# Mutating a helical minibinder against a seed plant ACB domain

The target was an acyl-CoA-binding (ACB) domain-containing protein from a seed plant (Spermatophyta), and the binder was an 86-residue minibinder.

Target sequence: MALKEEFEEHVDKAKTLPESKLTDDNKLKLYGLYKQATGGSISDTTVPAMFDNLKEKAKWNAWKAVEWKSQEEARKDYITMVKQLLAAAAASSSR

Starting binder: DEEEEEFRLLLILFKQAQREIKSTKRRLAAATRALRIITASSSSTSATIATAKSRVVKLTRHLREIARERDYYKNKLKEIRKRRAQ

A model of the two together, with the target as the first chain:
């Protein structure tokens, strides 16, 4: 399976994660990796003003934190993280 | 409610800033050592030295900016905690 296709499969799988199993930190990490995997350069985006929108600032910071990764690395890391979250969610459900 | 969401977001932003400060301090220490080595080398060009200096300046500025953001979030969190205690 090609990396891009596997990535897209796991984007769909991530939608099945129950919201109760997704911390804000995990949501932001997935967001940052998704943007790096699919977006243009973060250097082309406007830095959000410090106080305009805290949520947008947090999202931008999450993308900025992984800007050094290639698209391929971001895809691999996204897939890995979704697999780990799905495994953790499955373990919690069996209780 | 809006205040609870603001508090959660401020906590996230504070932690993000703390991580960035830690990472930036490491990068600054490395860049400072690299500048010293490059400046001492007889084979270094003025362009190479200028690039190393620019990196130290940029990292120092970034560290200062992130520390200001961290302090802002810390102070906002303290304000919310104070209101909740009363």
């Amino acid at each position: 399976m090609a990396l891009k296709e596997e990535f897209e499969e796991h984007v769909d799988k991530a939608k099945t994660l129950p919201e109760s199993k997704l911390t804000d930190d995990n949501k932001l990490k997935l967001y940052g990796l998704y943007k790096q995997a699919t977006g243009g350069s973060i250097s082309d985006t406007t830095v959000p003003a410090m106080f305009d929108n805290l949520k947008e600032k947090a999202k931008w910071n999450a993308w900025k934190a992984v800007e050094w990764k290639s698209q391929e690395e971001a895809r691999k890391d996204y897939i890995t993280m979704v697999k780990q979250l799905l495994a953790a969610a499955a373990a919690s459900s069996s209780r | 409610d809006e205040e609870e969401e603001e508090f959660r977001l401020l906590l996230i932003l504070f932690k993000q800033a703390q991580r960035e400060i830690k990472s930036t301090k490491r990068r600054l220490a490395a860049a400072t050592r690299a500048l010293r080595i490059i400046t001492a080398s007889s084979s270094s060009t003025s362009a190479t030295i200028a690039t190393a200096k620019s990196r130290v300046v940029k990292l120092t500025r970034h560290l200062r900016e992130i520390a200001r953001e961290r302090d802002y979030y810390k102070n906002k969190l303290k304000e919310i905690r104070k209101r909740r205690a009363q």

The site was mostly helical, with a loop carrying target Met50 and Phe51. The binder's first helix lay across target Leu54, Ala58 and Asn61 and made salt bridges to Asp24 and Asp25, while its second helix reached the loop and Lys57. All structures and binding outcomes here were computed, and none was measured in an assay. Each variant was built on the baseline, the best design up to that point.

## E20L

With E20L, the binder likely ranked above the starting design. Glu20, in the first helix, had made no steady contact, whereas leucine packed against target Asn61, Lys64 and Ala65. A nonpolar side chain probably suited the alanine methyl and the lysine's aliphatic stem better than a carboxylate did. Binder Arg27 also settled against target Trp68. This variant became the baseline.

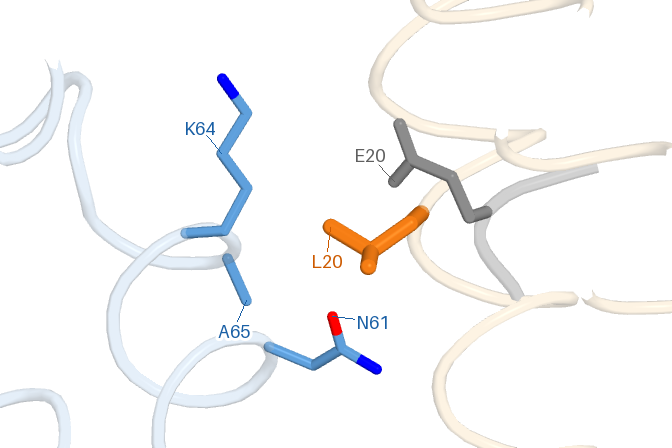
E20L beside target Asn61, Lys64 and Ala65, with the old side chain gray, the new one orange and target residues blue. Only one of the repeated predictions is pictured each time, with dashes for its possible hydrogen bonds; only those that persist from model to model count as bonds in the text.

## H62D

The predicted effect of H62D on binding was favorable. His62, in the second helix, had only grazed target Lys64, but aspartate formed a salt bridge with it. That pairing apparently outweighed the like charges now close together: Asp62 with target Glu67, and binder Lys58 with target Lys64. The mutation was carried forward.

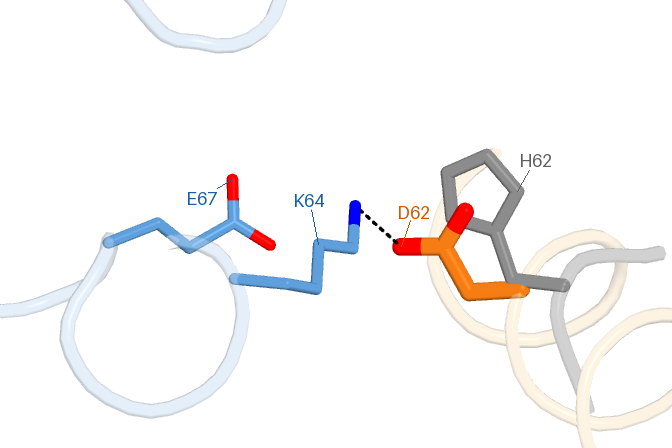
H62D with target Lys64 and Glu67.

## R19K

R19K neither raised nor lowered the predicted affinity. Arg19, in the first helix, had formed a salt bridge with target Asp25 while lying near the positive Lys29. The shorter lysine barely reached Asp25, suggesting that the bridge added little overall. Arg19 stayed.

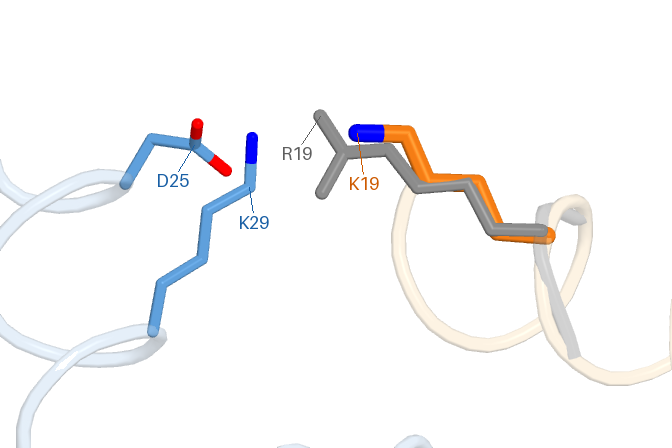
R19K with target Asp25 and Lys29.

## L9M

The L9M variant's modelled grip was no tighter or looser than before. Methionine packed on target Leu54 and Lys55 from the first helix just as leucine had, so either hydrophobic side chain seemed adequate. Leu9 was retained.

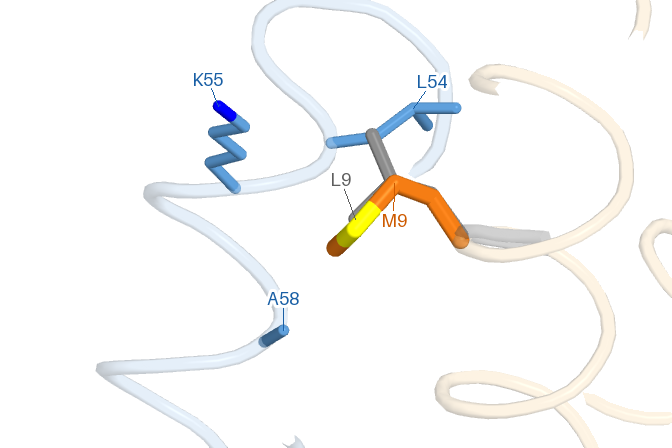
L9M with target Leu54, Lys55 and Ala58.

## T39K/K58A/I66F/Y72A

With T39K/K58A/I66F/Y72A, the binder likely ranked above the baseline. Position 39, in the first helix, made no steady contact with either side chain. In the second helix, K58A removed a positive charge near target Lys64, and Phe66 packed on that lysine where isoleucine had made no lasting contact. Ala72 kept the tyrosine's contact with target Phe51 but lost Met50, while binder Leu10 and Lys76 gained packing on Phe51.

Less repulsion and better packing were both plausible causes, but no single mutation could be credited. All four entered the baseline.

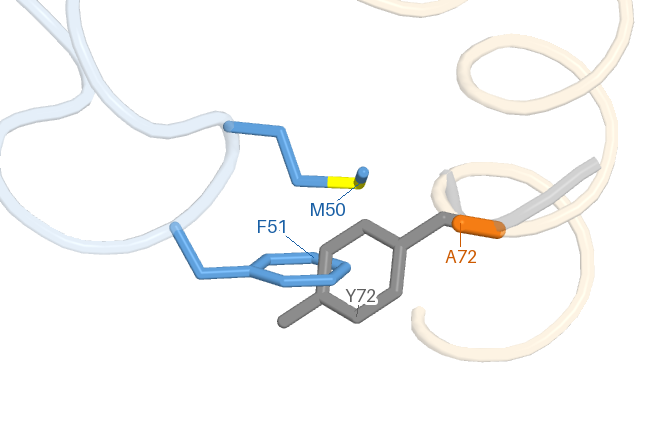
Y72A with target Met50 and Phe51.

## F66H

The computed effect of F66H on binding was neutral. Histidine packed on target Lys64 as phenylalanine had, and binder Ala72 picked up target Met50. A smaller, more polar ring apparently served as well against the lysine. The baseline kept Phe66.

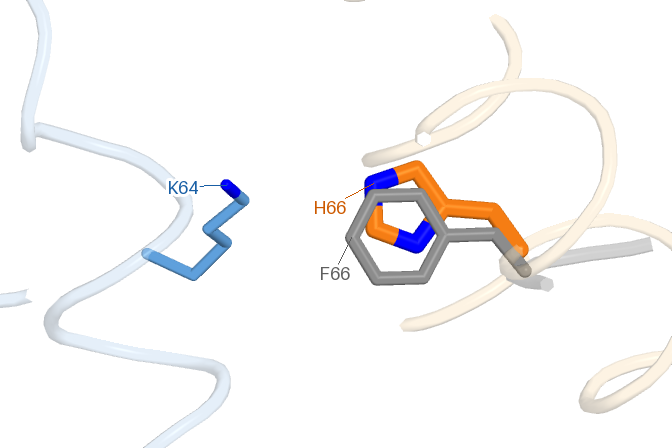
F66H with target Lys64.

## E6F

E6F left the predicted affinity about where it was. Glu6, early in the first helix, had only brushed target Leu54, and phenylalanine packed against it. Binder Leu9, Leu10 and Leu13 already contacted that residue, perhaps leaving little to gain. The mutation was not kept.

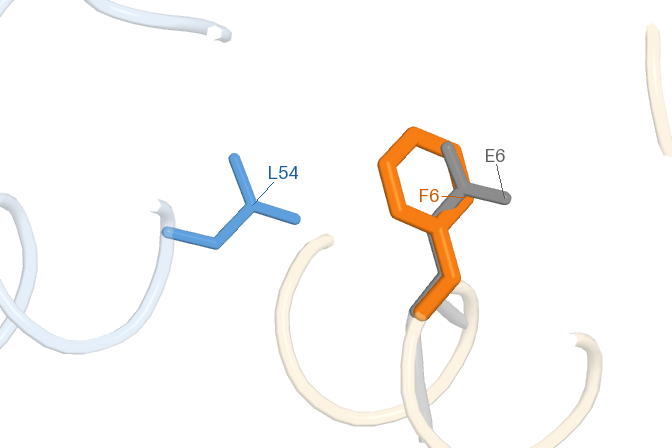
E6F with target Leu54.

## R68K

The R68K variant was predicted to hold the target about as tightly as before. Arg68, in the second helix, had made marginal contact with target Met50, and lysine made no steady contact. So light a touch probably contributed little, and the baseline stood.

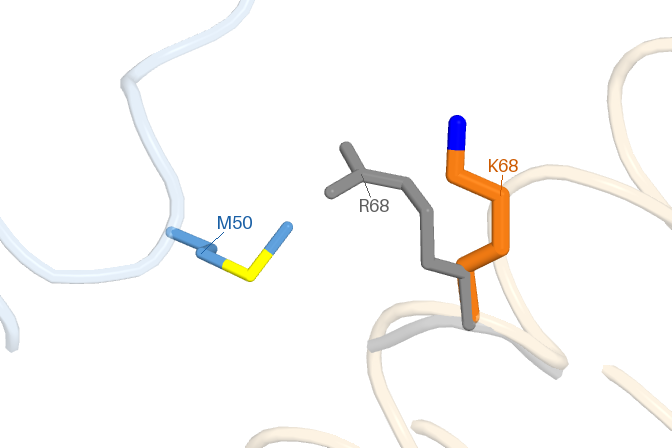
R68K with target Met50.

## Q16F/R19N/R27L/Y73P

With Q16F/R19N/R27L/Y73P, the binder likely ranked far below the baseline. The model could not place it reliably, so no new contacts could be read. In the baseline, Gln16 had hydrogen-bonded to target Asn61 and the Ala58 backbone, Arg19 had paired with Asp25, and Arg27 had packed on Trp68. Binder Tyr73 had packed on target Met50 and Phe51 and hydrogen-bonded to the Met50 backbone.

Phenylalanine could not supply the glutamine's hydrogen bonds, and proline may have distorted the second helix as well as removing a ring. The damage could not be assigned to one mutation, and the set was discarded.

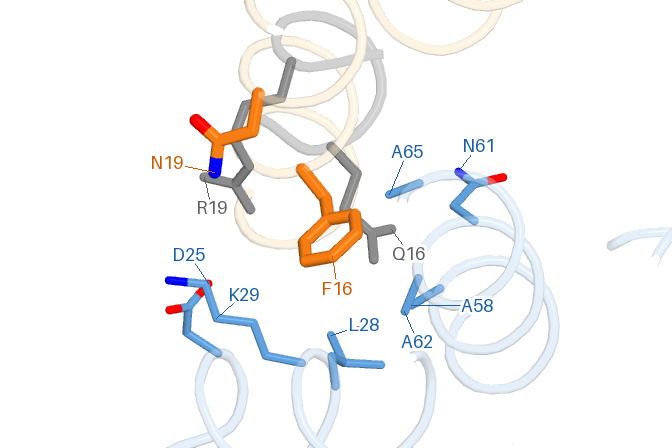
Q16F and R19N with target Asp25, Leu28, Lys29, Ala58, Asn61, Ala62 and Ala65.

## R19A

R19A had a neutral effect on predicted binding. Alanine gave up the salt bridge to target Asp25 and made no steady contact in its place, a more direct sign that the bridge was dispensable. The baseline was unchanged.

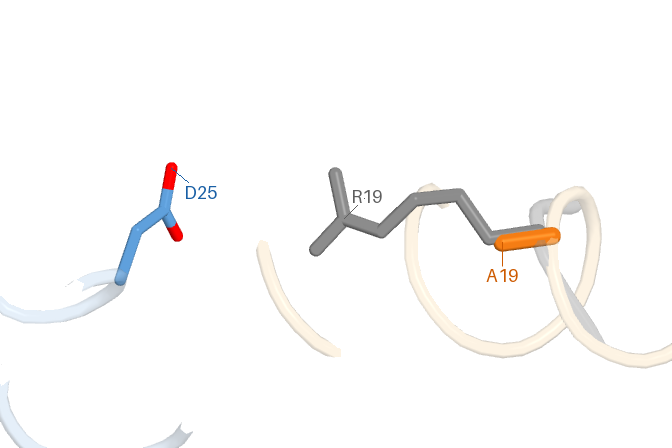
R19A with target Asp25.

## R8Q

R8Q neither raised nor lowered the computed affinity. Arg8, in the first helix, had paired with target Asp24, whereas the uncharged glutamine found no steady partner. Solvent-exposed salt bridges often contribute little because water competes for both charges, which may have applied here. Arg8 stayed.

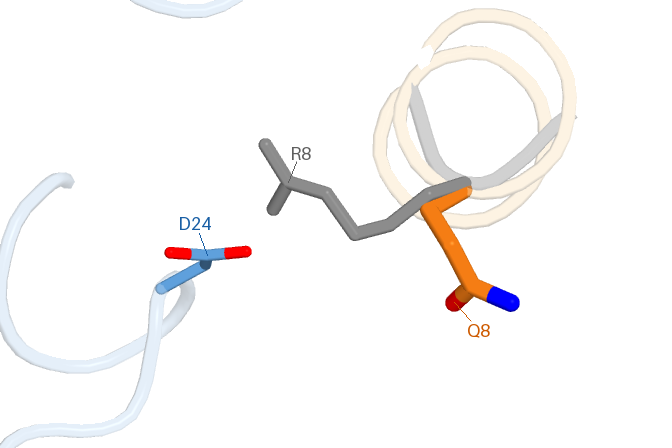
R8Q with target Asp24.

## R19K on the updated baseline

The R19K variant's predicted grip was again no tighter or looser than the baseline's. Lysine once more replaced the arginine's salt bridge with a glancing contact to target Asp25, and it was not adopted.

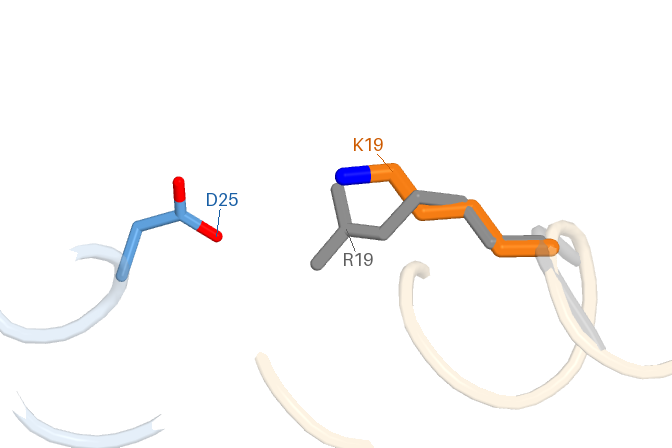
R19K with target Asp25.

## I21V/A29V/R68K/E69D

With I21V/A29V/R68K/E69D, the binder likely ranked alongside the baseline. Positions 21 and 29, in the first helix, stayed clear of the target. In the second helix, Asp69 preserved the glutamate's salt bridge to target Lys57 but lost its packing on Met50. Binder Lys68 and Ala72 now packed on Met50, and binder Glu5 paired with target Lys55. These gains may have balanced the loss, and none of the mutations was kept.

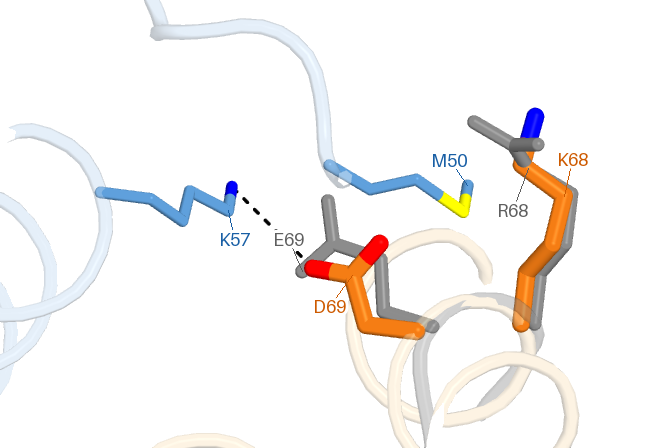
E69D and R68K with target Met50 and Lys57.

## R19S/T32K/R64K/K82R

The modelled effect of R19S/T32K/R64K/K82R on binding was neutral. Serine, like alanine, lost the bridge to target Asp25. Binder positions 32, in the first helix, and 64 and 82, in the second, had no steady target contact before or after. The baseline remained in place.

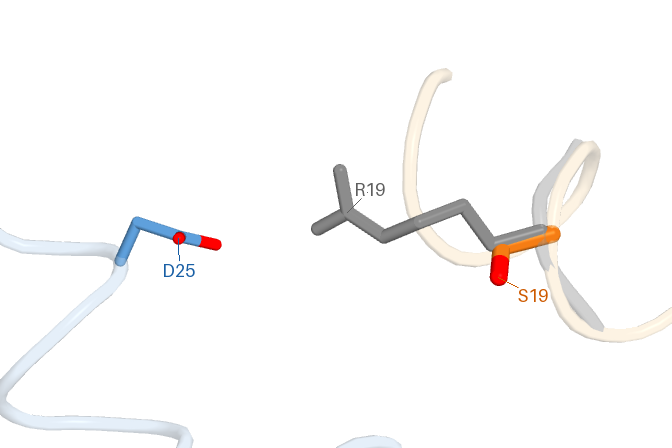
R19S with target Asp25.

## L10N/D62E/R68L/Y73F

L10N/D62E/R68L/Y73F lowered the predicted affinity. Leu10 had packed on target Phe51 and Leu54, but the polar asparagine scarcely touched them. Phe73 still packed on target Met50 and Phe51 but, lacking the hydroxyl, lost the hydrogen bond to the Met50 backbone. Glu62 kept the bridge to target Lys64 and stayed near Glu67. Leu68 lost a marginal contact with Met50, while binder Ala72 gained packing there.

The losses at positions 10 and 73 were the likeliest causes, though neither was tested alone. The set was rejected.

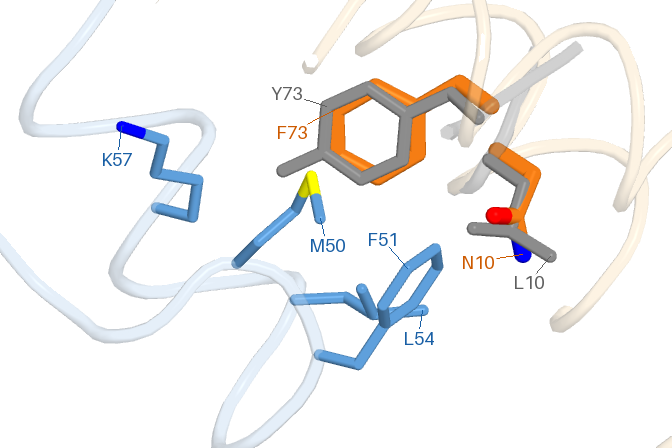
Y73F and L10N with target Met50, Phe51, Leu54 and Lys57.

## Q16H

The Q16H variant's predicted grip was looser than before. Histidine still packed on target Ala58 and Asn61 and added Ala62, and binder Ala72 touched target Met50. However, the glutamine's hydrogen bonds to Asn61 and the Ala58 backbone were gone. The rigid ring probably could not match the geometry of a flexible amide, and extra packing did not compensate. Gln16 was retained.

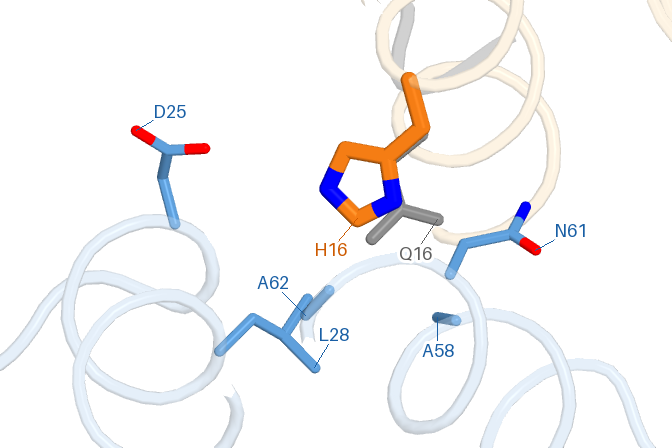
Q16H with target Asp25, Leu28, Ala58, Asn61 and Ala62.

## The resulting design and the target's preferences

The best design carried E20L/T39K/K58A/H62D/I66F/Y72A. It was predicted to bind far better than the starting design, with a confidently modelled interface.

Final binder: DEEEEEFRLLLILFKQAQRLIKSTKRRLAAATRALRIIKASSSSTSATIATAKSRVVALTRDLREFARERDAYKNKLKEIRKRRAQ

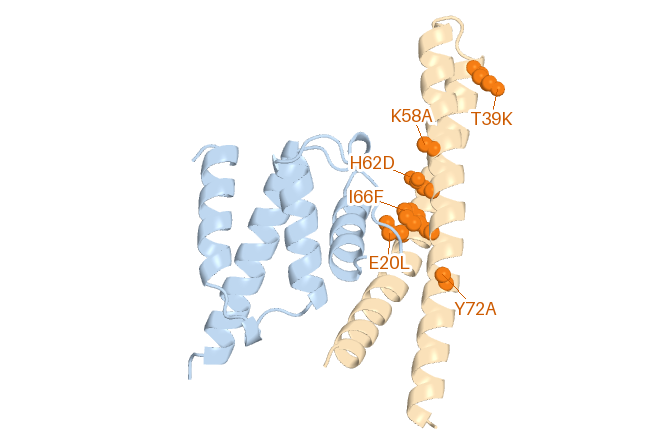
The whole final complex, with the target pale blue, the binder pale orange and side chains that differ from the start as orange spheres.

On the binder's first helix, the predictions favored hydrophobic side chains at 9, 10 and 13 around target Leu54, glutamine at 16 to hydrogen-bond with Asn61 and the Ala58 backbone, and leucine at 20 against Asn61, Lys64 and Ala65. Binder Leu13, and Arg27 on target Trp68, were part of the interface but were never varied alone.

On the second helix, they favored an acid at 62 to pair with target Lys64. Combined mutations gave weaker support for a ring at 66, no positive charge at 58, alanine at 72 and tyrosine at 73 against the Met50–Phe51 loop. Either acid at 69 could pair with target Lys57.

The salt bridges from binder positions 8 and 19 each appeared dispensable, and added packing at 6 brought no predicted gain. The clearest thing to avoid was trading the Gln16 amide for a ring. Variants with a polar residue at 10, no hydroxyl at 73 or proline in the second helix were also disfavored, although those changes were seen only in combination with others.